The target was a protein tyrosine phosphatase from Halobacteria.

Target sequence: MNVAFVCVQNAGRSQMAAAFAERERVNRTLEGEITVVTGGTQPAERVHEEVIDVMAEREIDLSERTPREITPEELRDCDYVVTMGCSAEGVCPATWSGENRDWGLEDPHGTGRETVREIRDEIETRVRDLFDELESGR

Starting binder sequence: SKEIARLRRAARREVRFAQVMAMLYLKRELYNGKEEAKKIKSKKERKAFLKKVIKELKAIRKEFEKEIAAFAKEEFGKLDAIARAQ

In silico complex, binder last:
Amino acid sequence: MNVAFVCVQNAGRSQMAAAFAERERVNRTLEGEITVVTGGTQPAERVHEEVIDVMAEREIDLSERTPREITPEELRDCDYVVTMGCSAEGVCPATWSGENRDWGLEDPHGTGRETVREIRDEIETRVRDLFDELESGR
Amino acid sequence: SKEIARLRRAARREVRFAQVMAMLYLKRELYNGKEEAKKIKSKKERKAFLKKVIKELKAIRKEFEKEIAAFAKEEFGKLDAIARAQ
Repeated sequence: MNVAFVCVQNAGRSQMAAAFAERERVNRTLEGEITVVTGGTQPAERVHEEVIDVMAEREIDLSERTPREITPEELRDCDYVVTMGCSAEGVCPATWSGENRDWGLEDPHGTGRETVREIRDEIETRVRDLFDELESGR
Repeated sequence: SKEIARLRRAARREVRFAQVMAMLYLKRELYNGKEEAKKIKSKKERKAFLKKVIKELKAIRKEFEKEIAAFAKEEFGKLDAIARAQ
């Protein structure tokens, strides 16, 4: 099962989500069953510094992560695709199908350290809930 | 039949993929619109610009929904016809 976390820049929300999902995958012994994919449609050069800082508070090191473009071929192979921020503006639905979701999360870039922490914590909760759902559907 | 069930799964996968591509297009265009809005110094004009961008993207989303629904109807209609012939 391939699960994708996608945003435009792959430098904030999708990087945090992918990192928490990788941790959930390991903690639940799902390495043989779930693959986590992340990328962007217009990737930045670097993960945002404020994102690296707040993830380090959770003992997760994103400093070596490089934003990357996710391809249509990769997305075709994904069983679940999670995007972020589009539904909050009403531009896309929060759920197009059970497997195609948008988490209406604020863009952390330029919002201040405490706001970035709040977004991180929300993402952690949503990833945990997603993995609960994926396990119960097995 | 096993073949029809396989073809239905493939059709569902194509519909899902079209939805993903539509969603990512809308998200990218929203991001780019917000970046263009930052270049507008007047708060009033910036807000009006963003409102227009969002309205246009919502219209495009509705067109995507129509196109994807039409695609799904055609594909599953073909499969229903094959099933009836068996």

All structures and outcomes described here were computed, not measured, and rest on assessing the interface of each predicted complex.

## Candidate 1: Leu57 to Met

Changing Leu57 to Met, in the binder's second helix, left the ranking about level with the starting design. Both side chains lay against target Val91, so the flexible, similarly sized methionine appeared to do the same hydrophobic job. The starting design remained the running best.

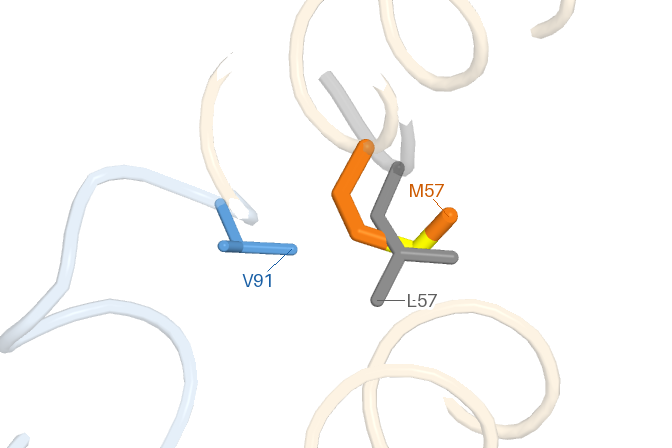
Binder Leu57 (gray) to Met (orange), with target Val91 in blue. Only one of the repeated predictions is pictured each time, with dashes for its possible hydrogen bonds; the text goes by what most predictions agree on, which may be fewer bonds.

## Candidate 2: Leu24 to Arg

With Leu24 to Arg, in the first helix, predicted binding was far weaker. Leucine had rested against target Val6, Thr41 and Leu75, whereas the variant could not be placed reliably on the target. A long, charged side chain was probably hard to bury in this largely nonpolar patch.

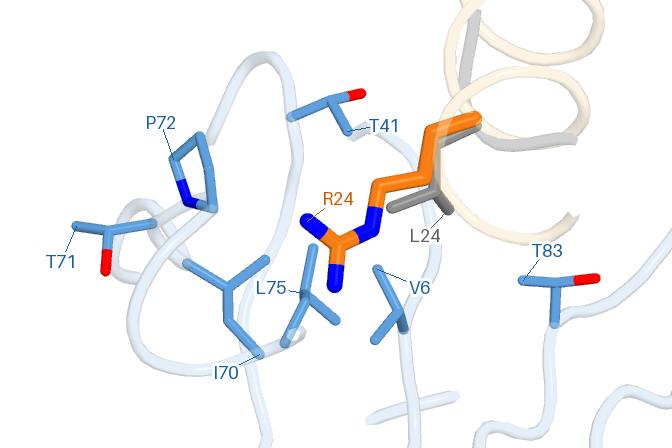
Leu24 to Arg, overlaid on the earlier pose, near target Val6, Thr41 and Leu75.

## Candidate 3: Arg28 to Phe

Arg28 to Phe, in the first helix, made no appreciable difference and was not kept. Arginine had only grazed target Val8, Thr41 and Gln42, while the ring settled against Gln42. Elsewhere, binder Arg61 gained a hydrogen bond to the target Val91 backbone and binder Gln19 lost one to target Asn100, so gains and losses may have cancelled.

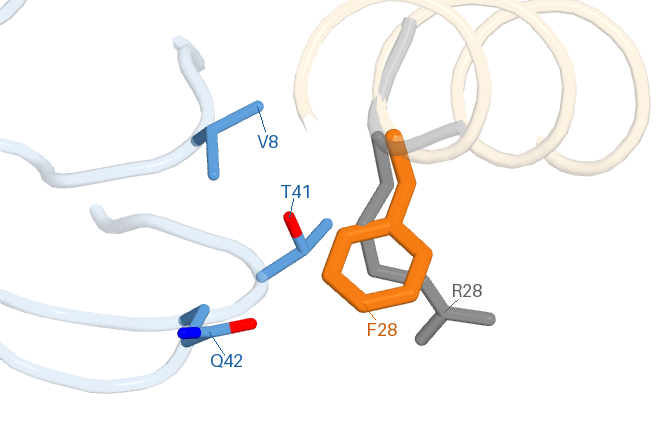
Arg28 to Phe beside target Val8, Thr41 and Gln42.

## Candidate 4: Arg16 to Val

The first-helix change Arg16 to Val ranked alongside the running best without replacing it. Arginine had leaned on target Asn100 and hydrogen-bonded to it through the binder backbone. Valine only brushed target Ser97, Glu99 and Asn100, and binder Gln19 also lost its bond to Asn100. These interactions seemed to contribute little.

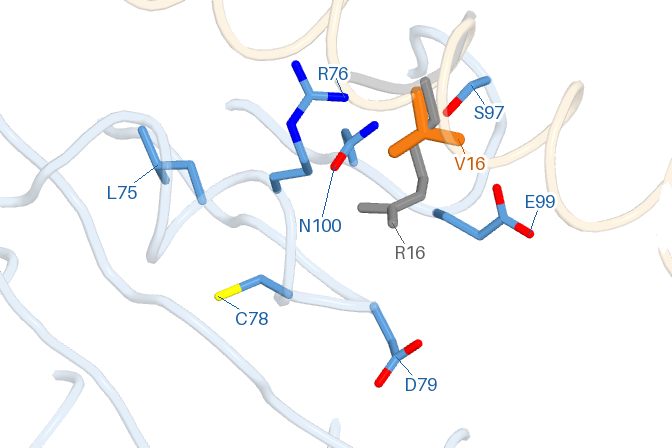
Arg16 to Val, with target residues including Ser97, Glu99 and Asn100.

## Candidate 5: Leu24 to Trp

Leu24 to Trp was expected to reduce affinity. The indole retained target Thr41 and Leu75 and reached Pro72, but lost Val6. Binder Phe17 also parted from target Leu75, and binder Lys27 from target Cys86. Tryptophan's bulk may have disturbed the neighbouring packing, which suggested that hydrophobicity alone was not enough here.

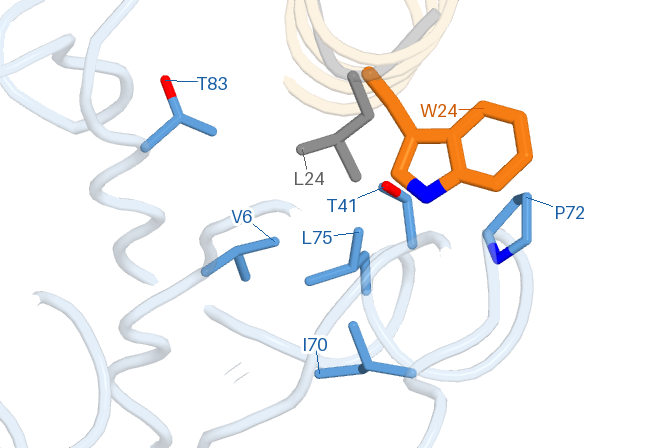
Leu24 to Trp among target Val6, Thr41, Pro72 and Leu75.

## Candidate 6: Leu57 to Ile

Predicted binding was essentially unchanged by Leu57 to Ile, and leucine stayed. Isoleucine preserved the contact with target Val91, although binder Leu26 lost its own contact with that residue. As with methionine, a medium-sized nonpolar side chain appeared sufficient.

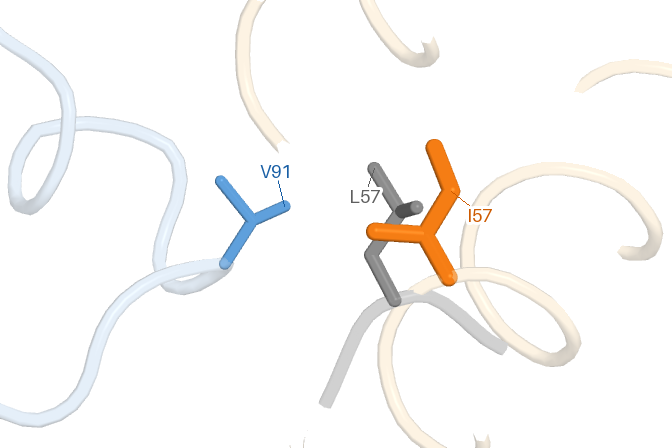
Leu57 to Ile next to target Val91.

## Candidate 7: Leu24 to Val

Leu24 to Val ranked higher and became the running best. Where leucine had pressed against target Val6, Thr41 and Leu75, valine made only glancing contact with the latter two, and binder Arg28 came to rest on target Gln42. Taken with the arginine and tryptophan results, this implied a cramped site where a smaller side chain let the helix sit more comfortably.

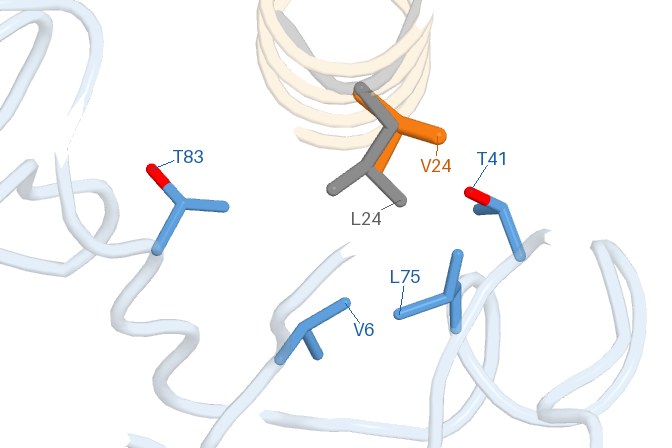
Leu24 to Val, with target Val6, Thr41, Leu75 and Thr83.

## Candidate 8: Gln19 to Glu

On the Val24 background, the first-helix change Gln19 to Glu ranked far lower. Glutamine had lain against target Trp96 and hydrogen-bonded to Ser97 and Asn100; the variant gave no dependable binding arrangement. Glutamate has nearly the same shape, so the likely causes were the loss of a hydrogen-bond donor and the introduction of a negative charge.

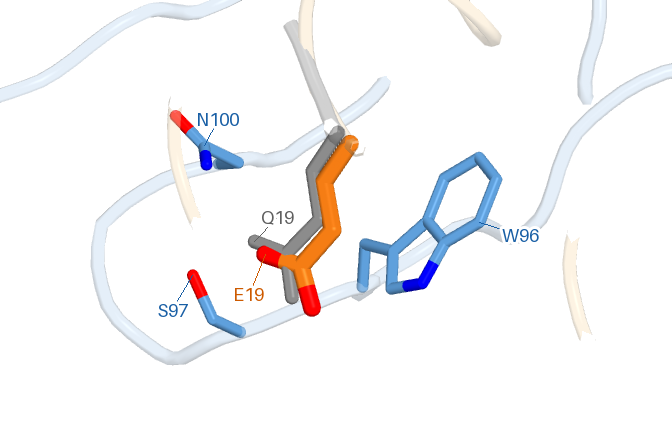
Gln19 to Glu, superimposed on the earlier pose, with target Trp96, Ser97 and Asn100.

## Candidate 9: Leu26 to His

A large loss of affinity was predicted for Leu26 to His, also in the first helix. Leucine had covered Val91 and Cys92 in a target loop, and with histidine the binder's position became uncertain. The polar imidazole was presumably a poor partner for this hydrophobic surface.

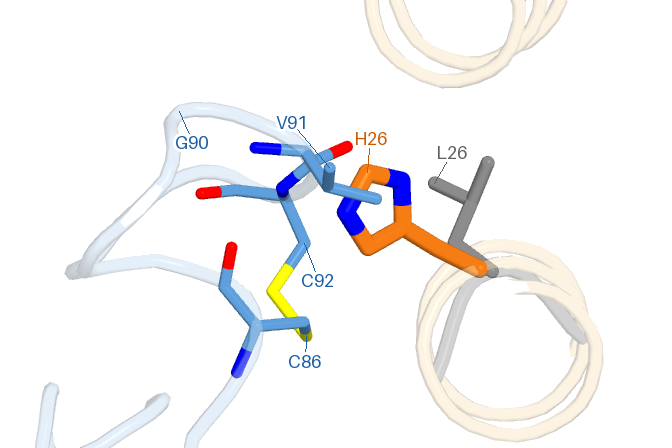
Leu26 to His, placed on the earlier pose, near target Val91 and Cys92.

## Candidate 10: Arg61 to Phe

Arg61 to Phe, in the second helix, left the ranking much as it was and was set aside. Arginine had hydrogen-bonded to the target Gly90 backbone and touched Cys92 and Pro93. Phenylalanine lay against Pro93 and Trp96 instead, perhaps compensating for the lost bond through ring packing.

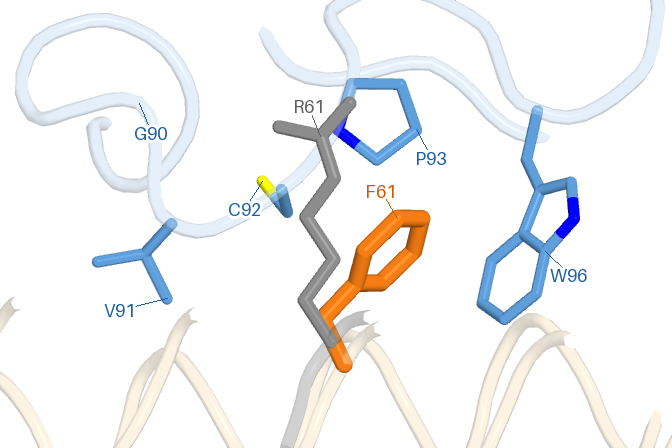
Arg61 to Phe beside target Gly90, Cys92, Pro93 and Trp96.

## Candidate 11: Leu57 to Tyr

Leu57 to Tyr made predicted binding much weaker. Leucine had contacted target Val91, but no trustworthy complex emerged with tyrosine. Since methionine and isoleucine had been tolerated, the space beside this loop probably could not accommodate a large, rigid ring bearing a hydroxyl.

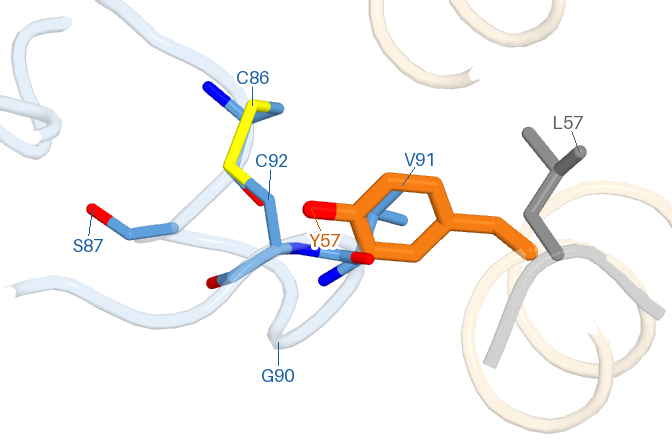
Leu57 to Tyr, overlaid on the earlier pose, near target Cys86, Gly90 and Val91.

## Candidate 12: Val20 to Trp

The candidate carrying Val20 to Trp, in the first helix, ranked far below the running best. Valine had fitted against target Leu75 and Val81, and the variant lacked a well-defined placement. The indole was most likely too large to fit between the binder helix and these residues.

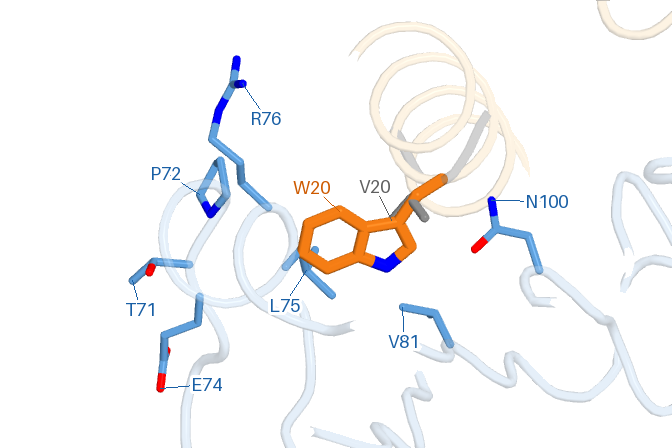
Val20 to Trp, superimposed on the earlier pose, near target Leu75, Val81 and Asn100.

## Candidate 13: Lys27 to Glu

Lys27 to Glu, a charge reversal in the first helix, was expected to enhance affinity and joined Val24 in the running best. Lysine had hydrogen-bonded to the target Met84 backbone but sat near the target's positively charged Arg13. Glutamate bonded to the backbones of both Met84 and Gly85, and binder Asn32 gained a hydrogen bond to target Gln42. The added bonds and relief of repulsion plausibly outweighed glutamate's own proximity to a like charge, target Asp102.

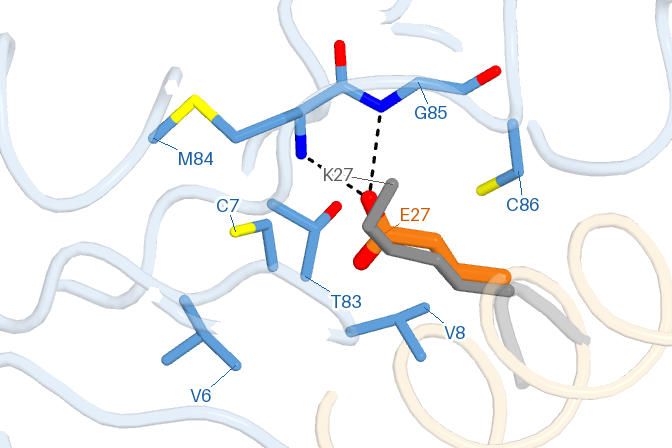
Lys27 to Glu, with target Val8, Met84, Gly85 and Cys86.

## Candidate 14: Val20 to Ala

Predicted binding was stronger with Val20 to Ala, which was carried forward. Alanine kept the contact with target Val81 but gave up Leu75 and Asn100. Further along the helix, binder Leu26, Glu27 and Arg28 gained contacts with target Cys92, Thr83 and Thr41, respectively. A small side chain may have allowed a closer approach, consistent with the much lower rank of tryptophan here.

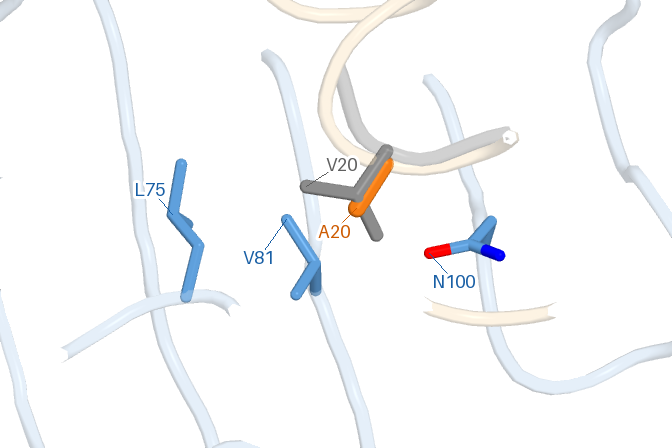
Val20 to Ala beside target Leu75, Val81 and Asn100.

## Candidate 15: Lys34 to Asn

Lys34 to Asn, late in the first helix, ranked about the same as the running best and was not adopted. Lysine had formed a salt bridge with target Glu89, whereas asparagine found no lasting partner on the target. The bridge apparently added little, as is common for ion pairs exposed to water.

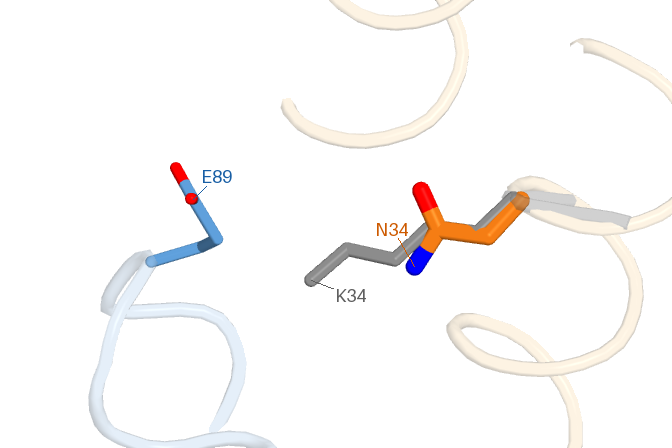
Lys34 to Asn, with target Glu89.

## Candidate 16: Leu30 to Tyr

No clear shift in affinity was predicted for Leu30 to Tyr, so this first-helix leucine stayed. Both residues touched target Cys86, Glu89 and Val91, suggesting room for a ring. Binder Lys34 lost its salt bridge to target Glu89, while binder Lys58 gained a hydrogen bond to that residue's backbone.

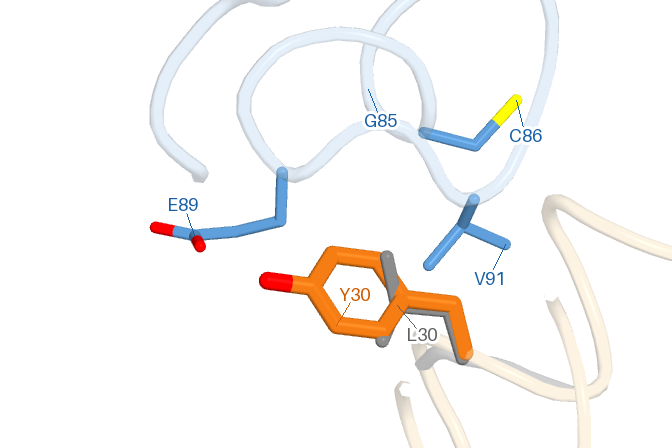
Leu30 to Tyr among target Gly85, Cys86, Glu89 and Val91.

## Candidate 17: Glu65 to Gln

Glu65 to Gln, in the second helix, had a neutral effect on rank and was not retained. Either side chain rested on target Trp96, a contact that seemed not to need the charge. Nearby, binder Phe64 reached the same tryptophan, and binder Arg61 traded a hydrogen bond to the target backbone at Cys92 for one at Val91.

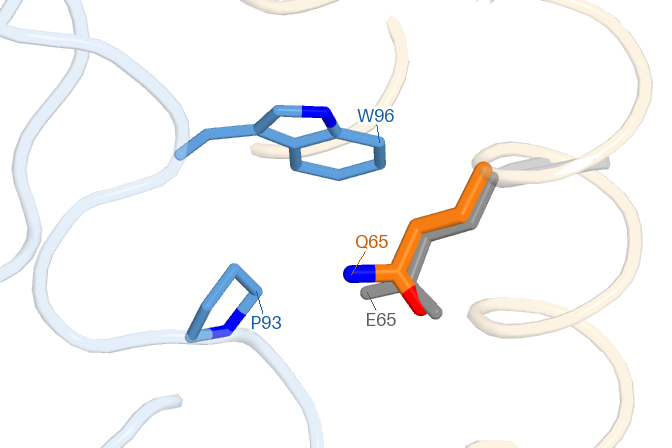
Glu65 to Gln near target Pro93 and Trp96.

## The resulting design and the target's preferences

The best design overall combined Leu24 to Val, Lys27 to Glu and Val20 to Ala. It ranked far higher than the start, and its interface was predicted with confidence.

Final binder sequence: SKEIARLRRAARREVRFAQAMAMVYLERELYNGKEEAKKIKSKKERKAFLKKVIKELKAIRKEFEKEIAAFAKEEFGKLDAIARAQ

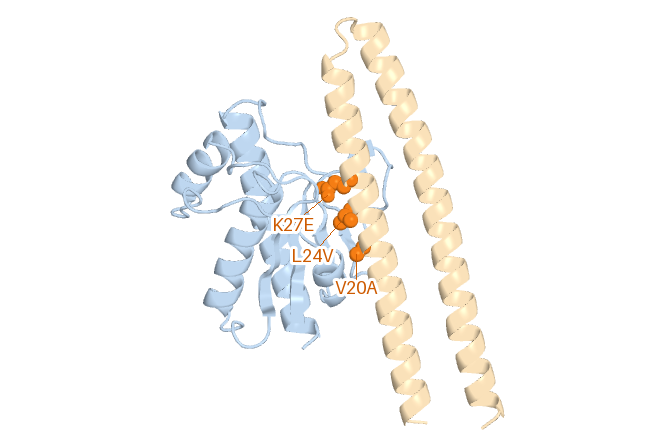
The final complex, with the target in pale blue, the binder in pale orange and the side chains that differ from the start as orange spheres.

The binder's first helix carried most of the modelled interface. The predictions favored small nonpolar residues where it faced target Thr41, Leu75 and Val81, namely alanine at position 20 and valine at 24. They also favored glutamate at 27 to bond with the target's Met84 and Gly85 backbone, glutamine at 19 beside target Trp96, Ser97 and Asn100, and leucine at 26 against target Val91 and Cys92. On the second helix, position 57 met target Val91 about equally well with leucine, isoleucine or methionine. Binder Phe17, Met23 and Tyr31 also lined the interface but were never varied, while positions 16, 28, 30, 34, 61 and 65 each tolerated the one alternative tried.

The changes to avoid, according to the predictions, were tryptophan at 20 or 24, arginine at 24, glutamate at 19, histidine at 26 and tyrosine at 57. Overall, they favored compact hydrophobic side chains at close-fitting sites and polar groups matched to the target's hydrogen-bonding partners.